# Side-chain substitutions in a nanobody against the bS18 alanine N-acetyltransferase

The starting design is a nanobody modelled against the strands and neighbouring loops of [ribosomal protein bS18]-alanine N-acetyltransferase from Comamonadaceae. All structures and binding outcomes here come from computation, not measurement.

Target sequence: MTEELLDSILTIENVAFTHPWSRGNFADALRSGYHAQVLLDGDTVLGYFVAMQILDEVHLLNLTVSPLHQGQGLARTLLGALCDWSRHTAHAQWLWLEVRESNQRARRLYEHYGFAQVGSRKKYYPVHHGERETAILMSMSLWP

Starting nanobody: EVQLVESGGGLVQAGGSLRLSCVASGITVSKALLAWYRQPPGNERDWVATIFRSRLWYADSVKGRFTVSRDNAKNTLYLQMNSLEPEDTATYYCWDVGKNIWGQGTLVTVSS

Modelled complex:
């Protein structure tokens, strides 16, 4: 992920989410040395992820597939790339993520991939009218 | 071989307390990602609580009533259950999440 791609990434981010990451959030991730990958078809951004490593843990912070290219297994492709990097470059033991309780599609995808629910945080994600939604904390072992 | 063996289940009246134990072998409980789940009769397993290193998480339905702890010298995970309610009736399981190993379960029945 590079500064040159941020305009394309933000175009996707802003249409994919009610509460998207800002340009500042992506810029802060890059400045902090977080690991980020972009899935491309030529010059077209299909999806991306941002993750951070803390010791032997990798935390997936954002994983997004373009709404124009959903239903093609691209989220699984991005998870595969994250997993490969986490095992073989980061040498991590654990993957962690947080997902909206209501996002059943993502939760089923993560469960199918090997994640399990291990916690929750009440009123973590913003929703409509200043209300907040519970986050589901999920984890998997990279070396079972 | 990794094994998890739960015990401490039984019949208790509403408002009562029980402590469940999960004795582990083949893993070190202080290093493992461990969870308590429960399966109410005729229902799916529900997450109850998780412990990993210094981090603890509880399901909303048990917060303030249930406490997870470990005894590293005995390699044992505990679930202290207080103020039990009939809806807490279930088979309780400990689970090594990373290795995907479940115990056999221990039945807790809470009567009115």
């Amino acid at each position: 992920m590079t500064e040159e791609l941020l305009d394309s990434i933000l175009t996707i981010e802003n249409v994919a989410f009610t509460h998207p990451w800002s340009r500042g959030n992506f810029a802060d991730a890059l400045r902090s040395g977080y690991h980020a990958q972009v899935l491309l078809d030529g010059d077209t951004v299909l999806g991306y992820f941002v993750a951070m490593q803390i010791l032997d843990e990798v935390h997936l912070l954002n994983l997004t597939v373009s709404p124009l290219h959903q239903g093609q297994g691209l989220a699984r492709t991005l998870l595969g790339a994250l997993c490969d990097w986490s095992r073989h470059t980061a040498h991590a033991q654990w993957l962690w993520l947080e997902v909206r309780e209501s996002n059943q599609r993502a939760r089923r995808l993560y469960e199918h991939y090997g994640f399990a629910q291990v916690g929750s945080r009440k009123k973590y994600y913003p929703v409509h009218h200043g209300e907040r939604e519970t986050a589901i904390l999920m984890s998997m072992s990279l070396w079972p | 071989e990794v094994q998890l063996v739960e015990s401490g289940g039984g019949l208790v009246q509403a408002g009562g307390s029980l402590r469940l134990s999960c004795v582990a072998s083949g893993i070190t409980v202080s290093k493992a990602l461990l969870a308590w789940y429960r399966q109410p009769p005729g229902n799916e397993r529900d997450w109850v609580a998780t412990i990993f290193r210094s981090r603890l998480w509880y399901a909303d339905s048990v917060k303030g009533r249930f406490t997870v702890s470990r005894d590293n010298a005995k390699n044992t995970l505990y679930l202290q259950m207080n103020s039990l309610e009939p809806e807490d009736t279930a088979t309780y399981y400990c689970w090594d999440v990373g290795k995907n190993i479940w115990g056999q379960g221990t039945l807790v029945t809470v009567s009115s």

Numbering runs sequentially along each chain, without an antibody scheme. The binder's L33, F52 and W57 lie against a surface formed by the target's W94, W96, G119 and L137. Binder residues Y37, W47, T50, W95 and V97 follow the target strand from A116 to G119. The binder's R53 and R55 meet the target's acidic D56 and E57, and its D60 pairs with target K122.

Each step makes one substitution in the reference, the best design up to that point.

## F52M

Does F52M strengthen or weaken the complex? It is predicted to weaken it greatly. The binder's F52, in CDR2, rests against target W94 and W96, whereas the methionine variant cannot be placed on the target with confidence. A flexible chain probably cannot replace a flat ring against these tryptophans. F52 stays.

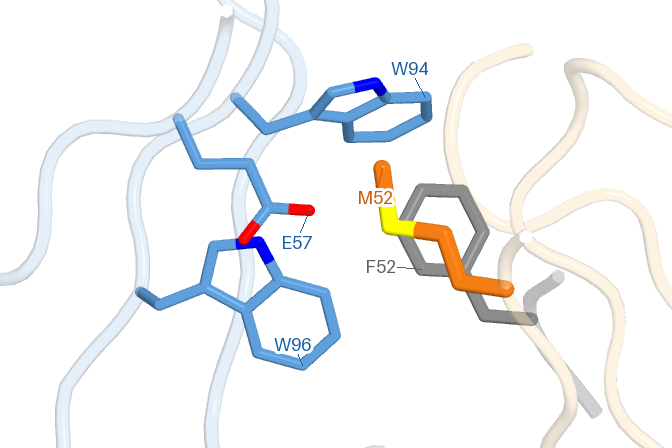
F52M near target E57, W94 and W96, with the old side chain gray, the new one orange and target residues blue. Dashes in these pictures mark polar contacts in a single prediction; the text goes by what most predictions agree on, which may be fewer bonds.

## R53Y

Could you tell me whether R53Y loses or gains affinity? Neither, by prediction. This CDR2 arginine forms salt bridges with target D56 and E57, while tyrosine finds no lasting partner. The contacts do not explain why that loss costs so little. The reference keeps R53.

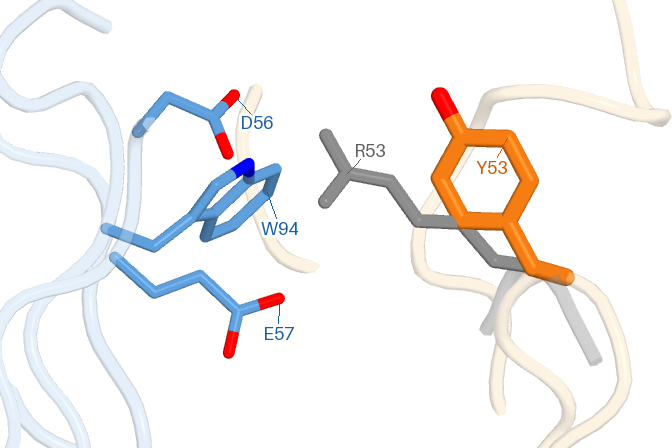
R53Y with target D56, E57 and W94.

## V97I

True or false: V97I makes a weaker binder. False; predicted binding is stronger. In CDR3, valine sits against target V118. Isoleucine lightly brushes target A116, Q117, V118 and S139, while the binder's L33 loses touch with target W96. The extra carbon may fill the space beside the strand better, though such light contacts leave this uncertain. I97 enters the reference.

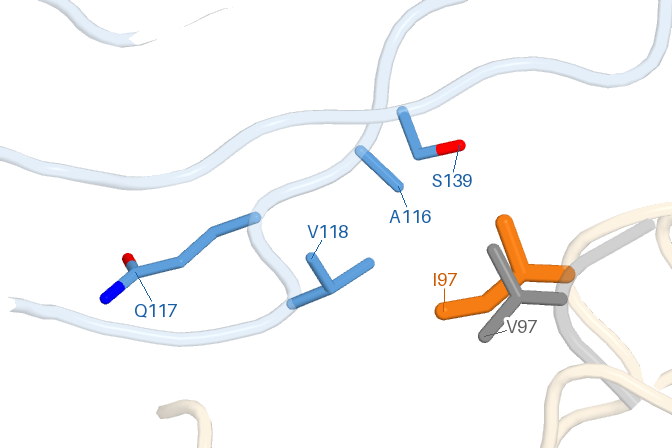
V97I with target A116, Q117, V118 and S139.

## R53E

Does R53E leave binding intact? No, it impairs modelled binding. The salt bridges to target D56 and E57 give way to a negative charge near target E57. Since tyrosine also gives up those bridges without a clear cost, repulsion is the likelier cause. R53 is retained.

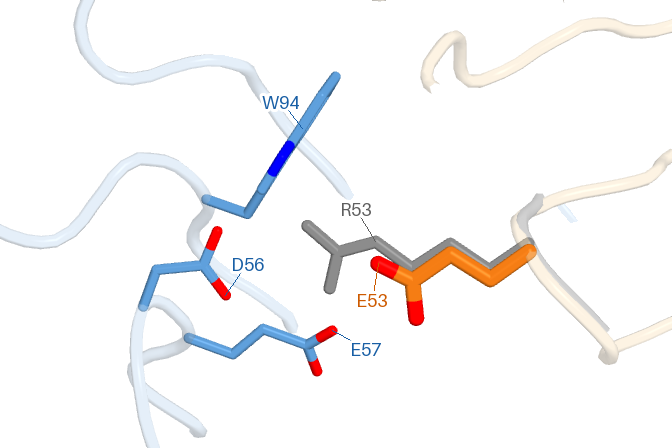
R53E with target D56, E57 and W94.

## Y58P

Is the complex stronger or weaker with Y58P? It is computed to be weaker. The CDR2 tyrosine only grazes target S120, and proline makes no persistent contact. Elsewhere, the binder's Y37 loses its hydrogen bond to the backbone of target Q117. Proline restricts the backbone and lacks an amide hydrogen, so it may distort the binding face. Y58 remains.

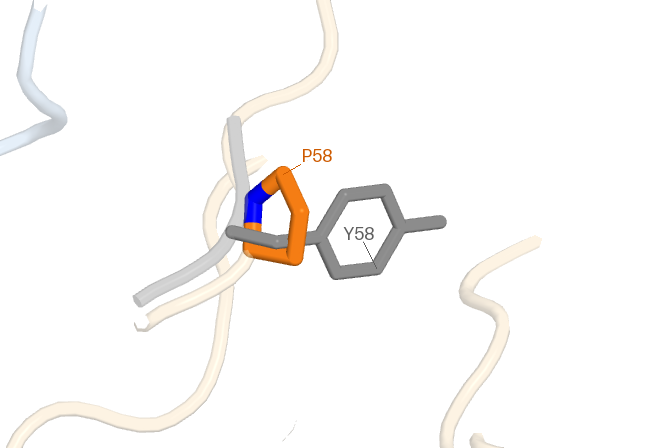
Y58P, with no target residue near enough to be drawn.

## L33M

Does the L33M variant lose or gain affinity relative to the reference? It gains predicted affinity. In the reference, this CDR1 leucine touches target W94 and V118. Methionine keeps both, restores contact with target W96 and reaches target S139. Its longer, unbranched chain seems able to follow this uneven, largely hydrophobic surface. M33 is carried forward with I97.

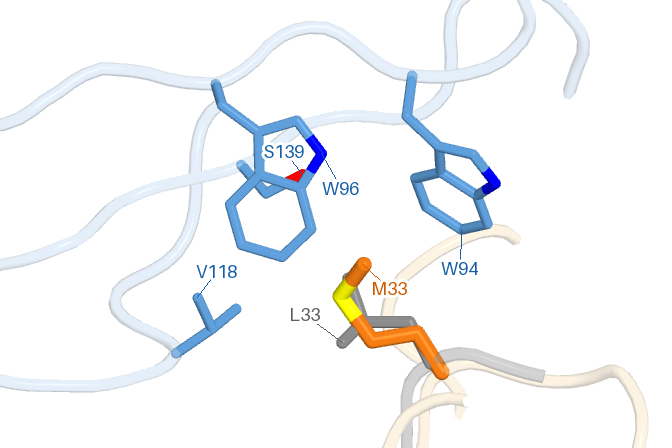
L33M with target W94, W96, V118 and S139.

## T50M

True or false: T50M weakens binding. True, and the predicted loss is large. The CDR2 threonine nestles against target V118 and hydrogen-bonds to its backbone. With methionine, no reliable bound arrangement emerges. Losing the hydroxyl, adding bulk in a tight spot, or both could be responsible. T50 stays.

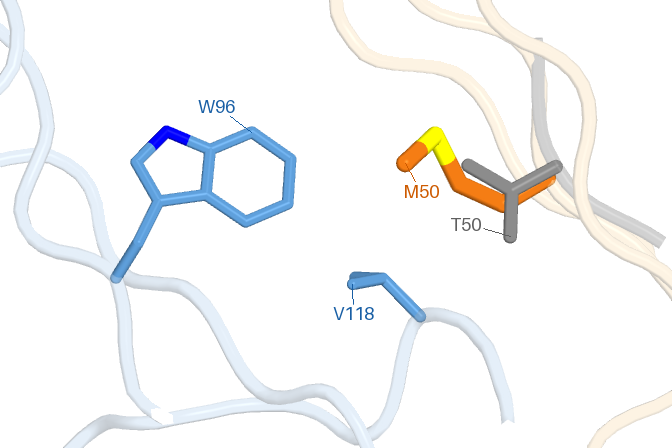
T50M with target W96 and V118.

## I97F

Does binding come through I97F unharmed? No, it is predicted to suffer. The binder's isoleucine now rests on target V118, and phenylalanine extends the contact to target W94, A116 and Q117. Touching more does not guarantee a better fit: the site seems to welcome the small increase from valine to isoleucine but not a bulky ring. The reference keeps I97.

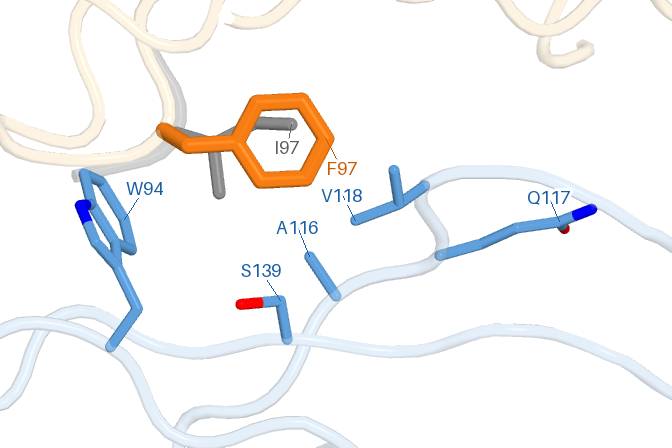
I97F with target W94, A116, Q117, V118 and S139.

## G98S

Does G98S tighten or loosen the complex? It loosens it in the model. This CDR3 glycine skims target W94, S141 and P144. Serine presses against target W94 and adds a hydrogen bond to target S141, so the contacts alone do not explain the decline. The loop may need glycine's small size or backbone freedom. G98 remains.

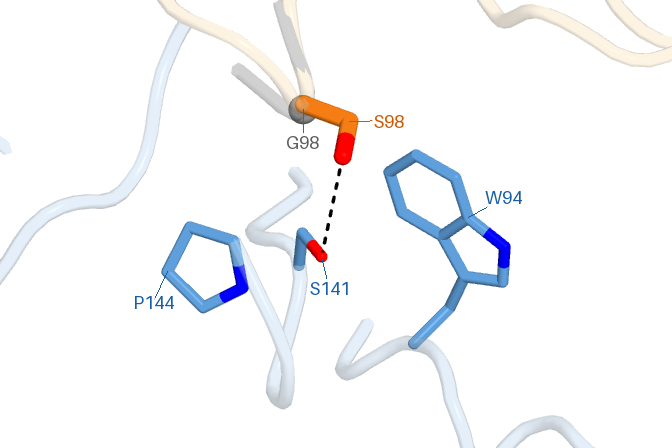
G98S with target W94, S141 and P144.

## F52Y

Would you expect F52Y to lose or gain affinity? It loses a great deal of predicted affinity. Tyrosine keeps phenylalanine's contacts with target W94 and W96 and adds a hydrogen bond to that W94, but the binder's R53 loses its salt bridge to target E57. Accommodating the hydroxyl may shift CDR2; the lost bridge seems insufficient as an explanation, given R53Y. F52 is retained.

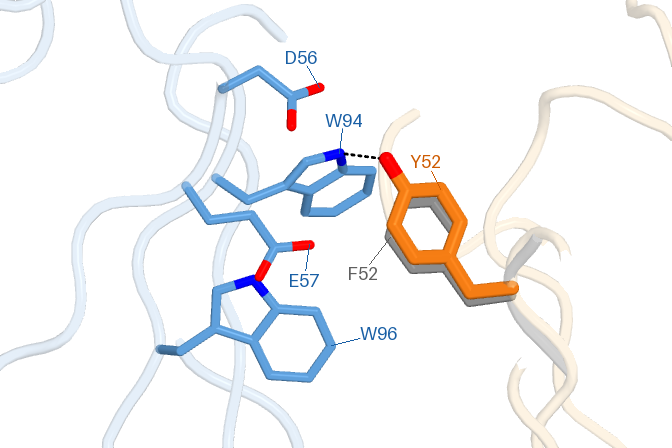
F52Y with target D56, E57, W94 and W96.

## R55Y

True or false: R55Y makes the nanobody bind more weakly. True; modelled binding is far weaker. This CDR2 arginine forms a salt bridge with target E57, and tyrosine holds on to nothing in its place. The same exchange is tolerated at binder position 53, suggesting that R55 supplies the more important charge pair. R55 stays.

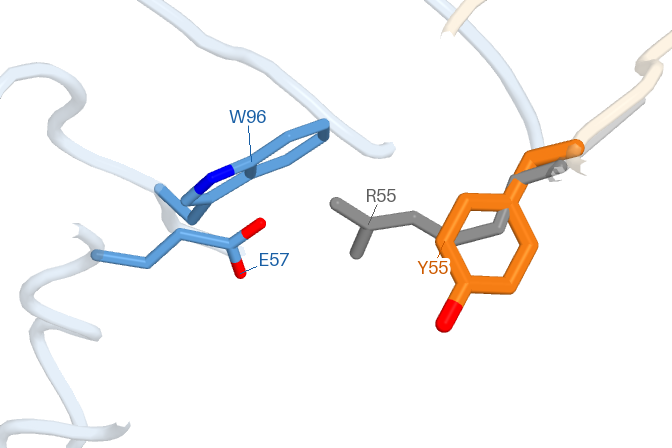
R55Y with target E57 and W96.

## W57F

Does W57F leave binding intact? Yes, predicted binding is essentially untouched. The binder's CDR2 tryptophan covers target W96, G119 and L137. Phenylalanine lets go of target W96 but keeps the others, so a smaller aromatic ring appears sufficient. With no clear gain, the reference keeps its tryptophan.

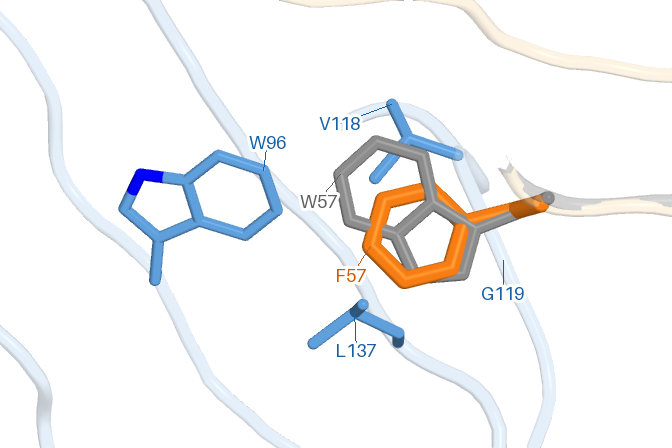
W57F with target W96, V118, G119 and L137.

## R53I

Does R53I strengthen or weaken the complex? It is expected to weaken it. Isoleucine gives up the salt bridges to target D56 and E57 and makes no stable contact of its own. That is also true of the tolerated tyrosine, so contacts do not account for the difference. A branched, wholly nonpolar side chain may suit this loop or its acidic surroundings less well. R53 remains.

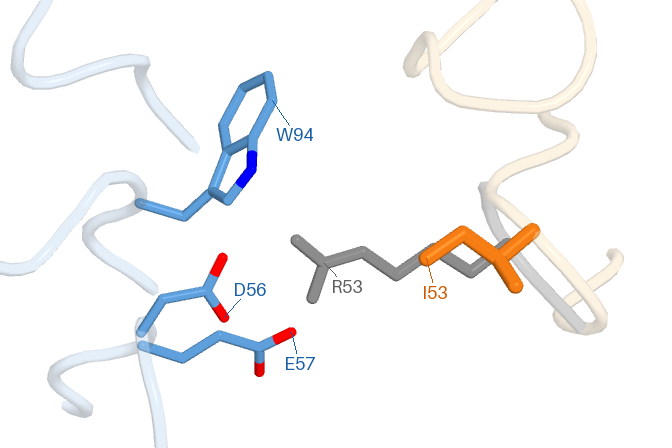
R53I with target D56, E57 and W94.

## G98L

Can you say whether G98L loses or gains affinity? Predicted affinity falls sharply. Glycine lies lightly against target W94, S141 and P144, while leucine leaves the model without a dependable binding position. Together with the milder loss from serine, this suggests there is little room for a side chain here. G98 stays.

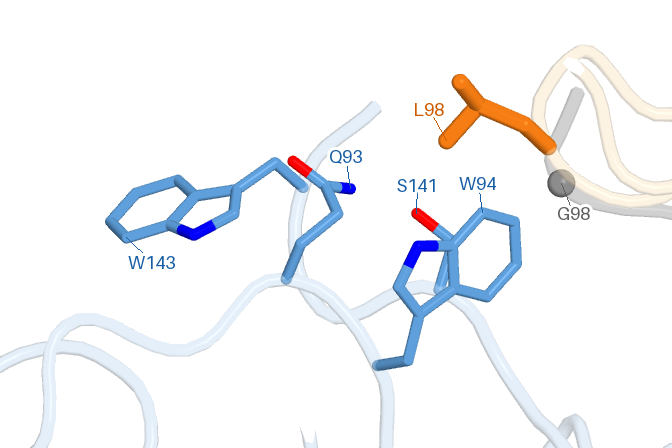
G98L with target Q93, W94, S141 and W143.

## W95K

True or false: W95K makes a weaker binder. False; it is predicted to bind more strongly. The binder's CDR3 tryptophan leans on target A116, which lysine only just reaches. No new salt bridge appears, and the contacts do not explain the gain. Removing a bulky ring might let neighbouring residues settle better. K95 joins M33 and I97 in the reference.

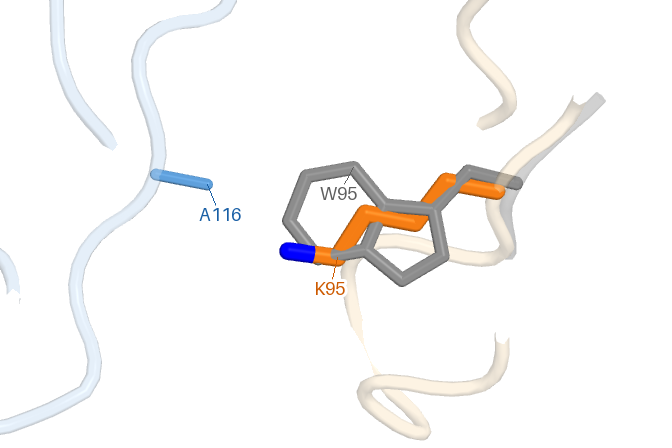
W95K with target A116.

## F52N

Is binding preserved with F52N? No, computed binding is severely impaired. Asparagine keeps no consistent contact where phenylalanine meets target W94 and W96. The binder's M33 also loses target S139, and the binder's W57 loses target W96. A small polar group probably leaves the tryptophans poorly covered and unsettles the surrounding interface. F52 is retained.

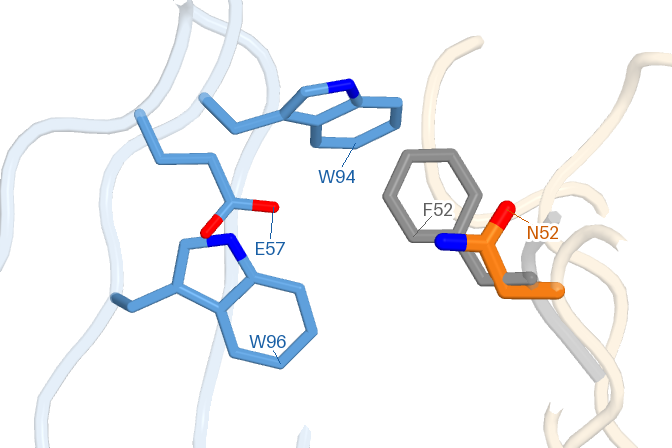
F52N with target E57, W94 and W96.

## The resulting design

The best design carries L33M/W95K/V97I. It is predicted to bind far better than the starting nanobody, with a confidently modelled interface.

Final nanobody: EVQLVESGGGLVQAGGSLRLSCVASGITVSKAMLAWYRQPPGNERDWVATIFRSRLWYADSVKGRFTVSRDNAKNTLYLQMNSLEPEDTATYYCKDIGKNIWGQGTLVTVSS

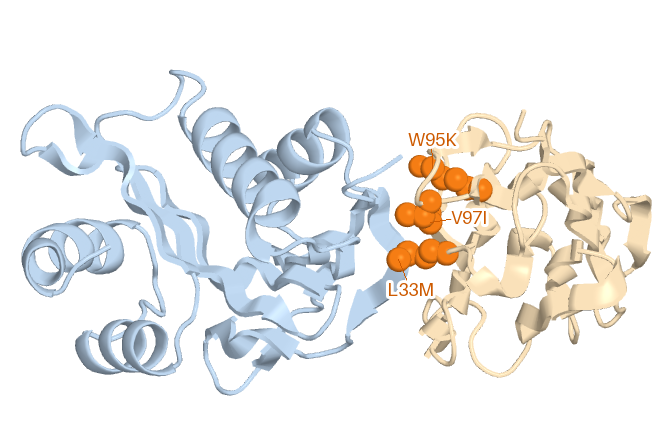
The whole final complex, with the target pale blue, the binder pale orange and side chains that differ from the start as orange spheres.

## What this target wants from a binder

The predictions favor close hydrophobic cover of target W94, W96 and V118. At binder position 52 this means phenylalanine, with methionine, tyrosine and asparagine all faring far worse. Flexible methionine is preferred to leucine at binder position 33, isoleucine to valine or phenylalanine at 97, and either tryptophan or phenylalanine serves at 57.

Along the target strand, the models favor the binder's small T50, hydrogen-bonded to the backbone of target V118. The binder's Y37 and W47 also hold this strand, and its D60 touches target K122, though none of these is tested by substitution. Near target A116, lysine is preferred to tryptophan at binder position 95.

Opposite target D56 and E57, the predictions favor arginine, especially at binder position 55. Binder position 53 tolerates tyrosine, but glutamate and isoleucine are best avoided there, as are proline at 58 and added bulk at 50 or in place of glycine 98. An extra hydrogen bond or a broader contact does not by itself improve predicted binding.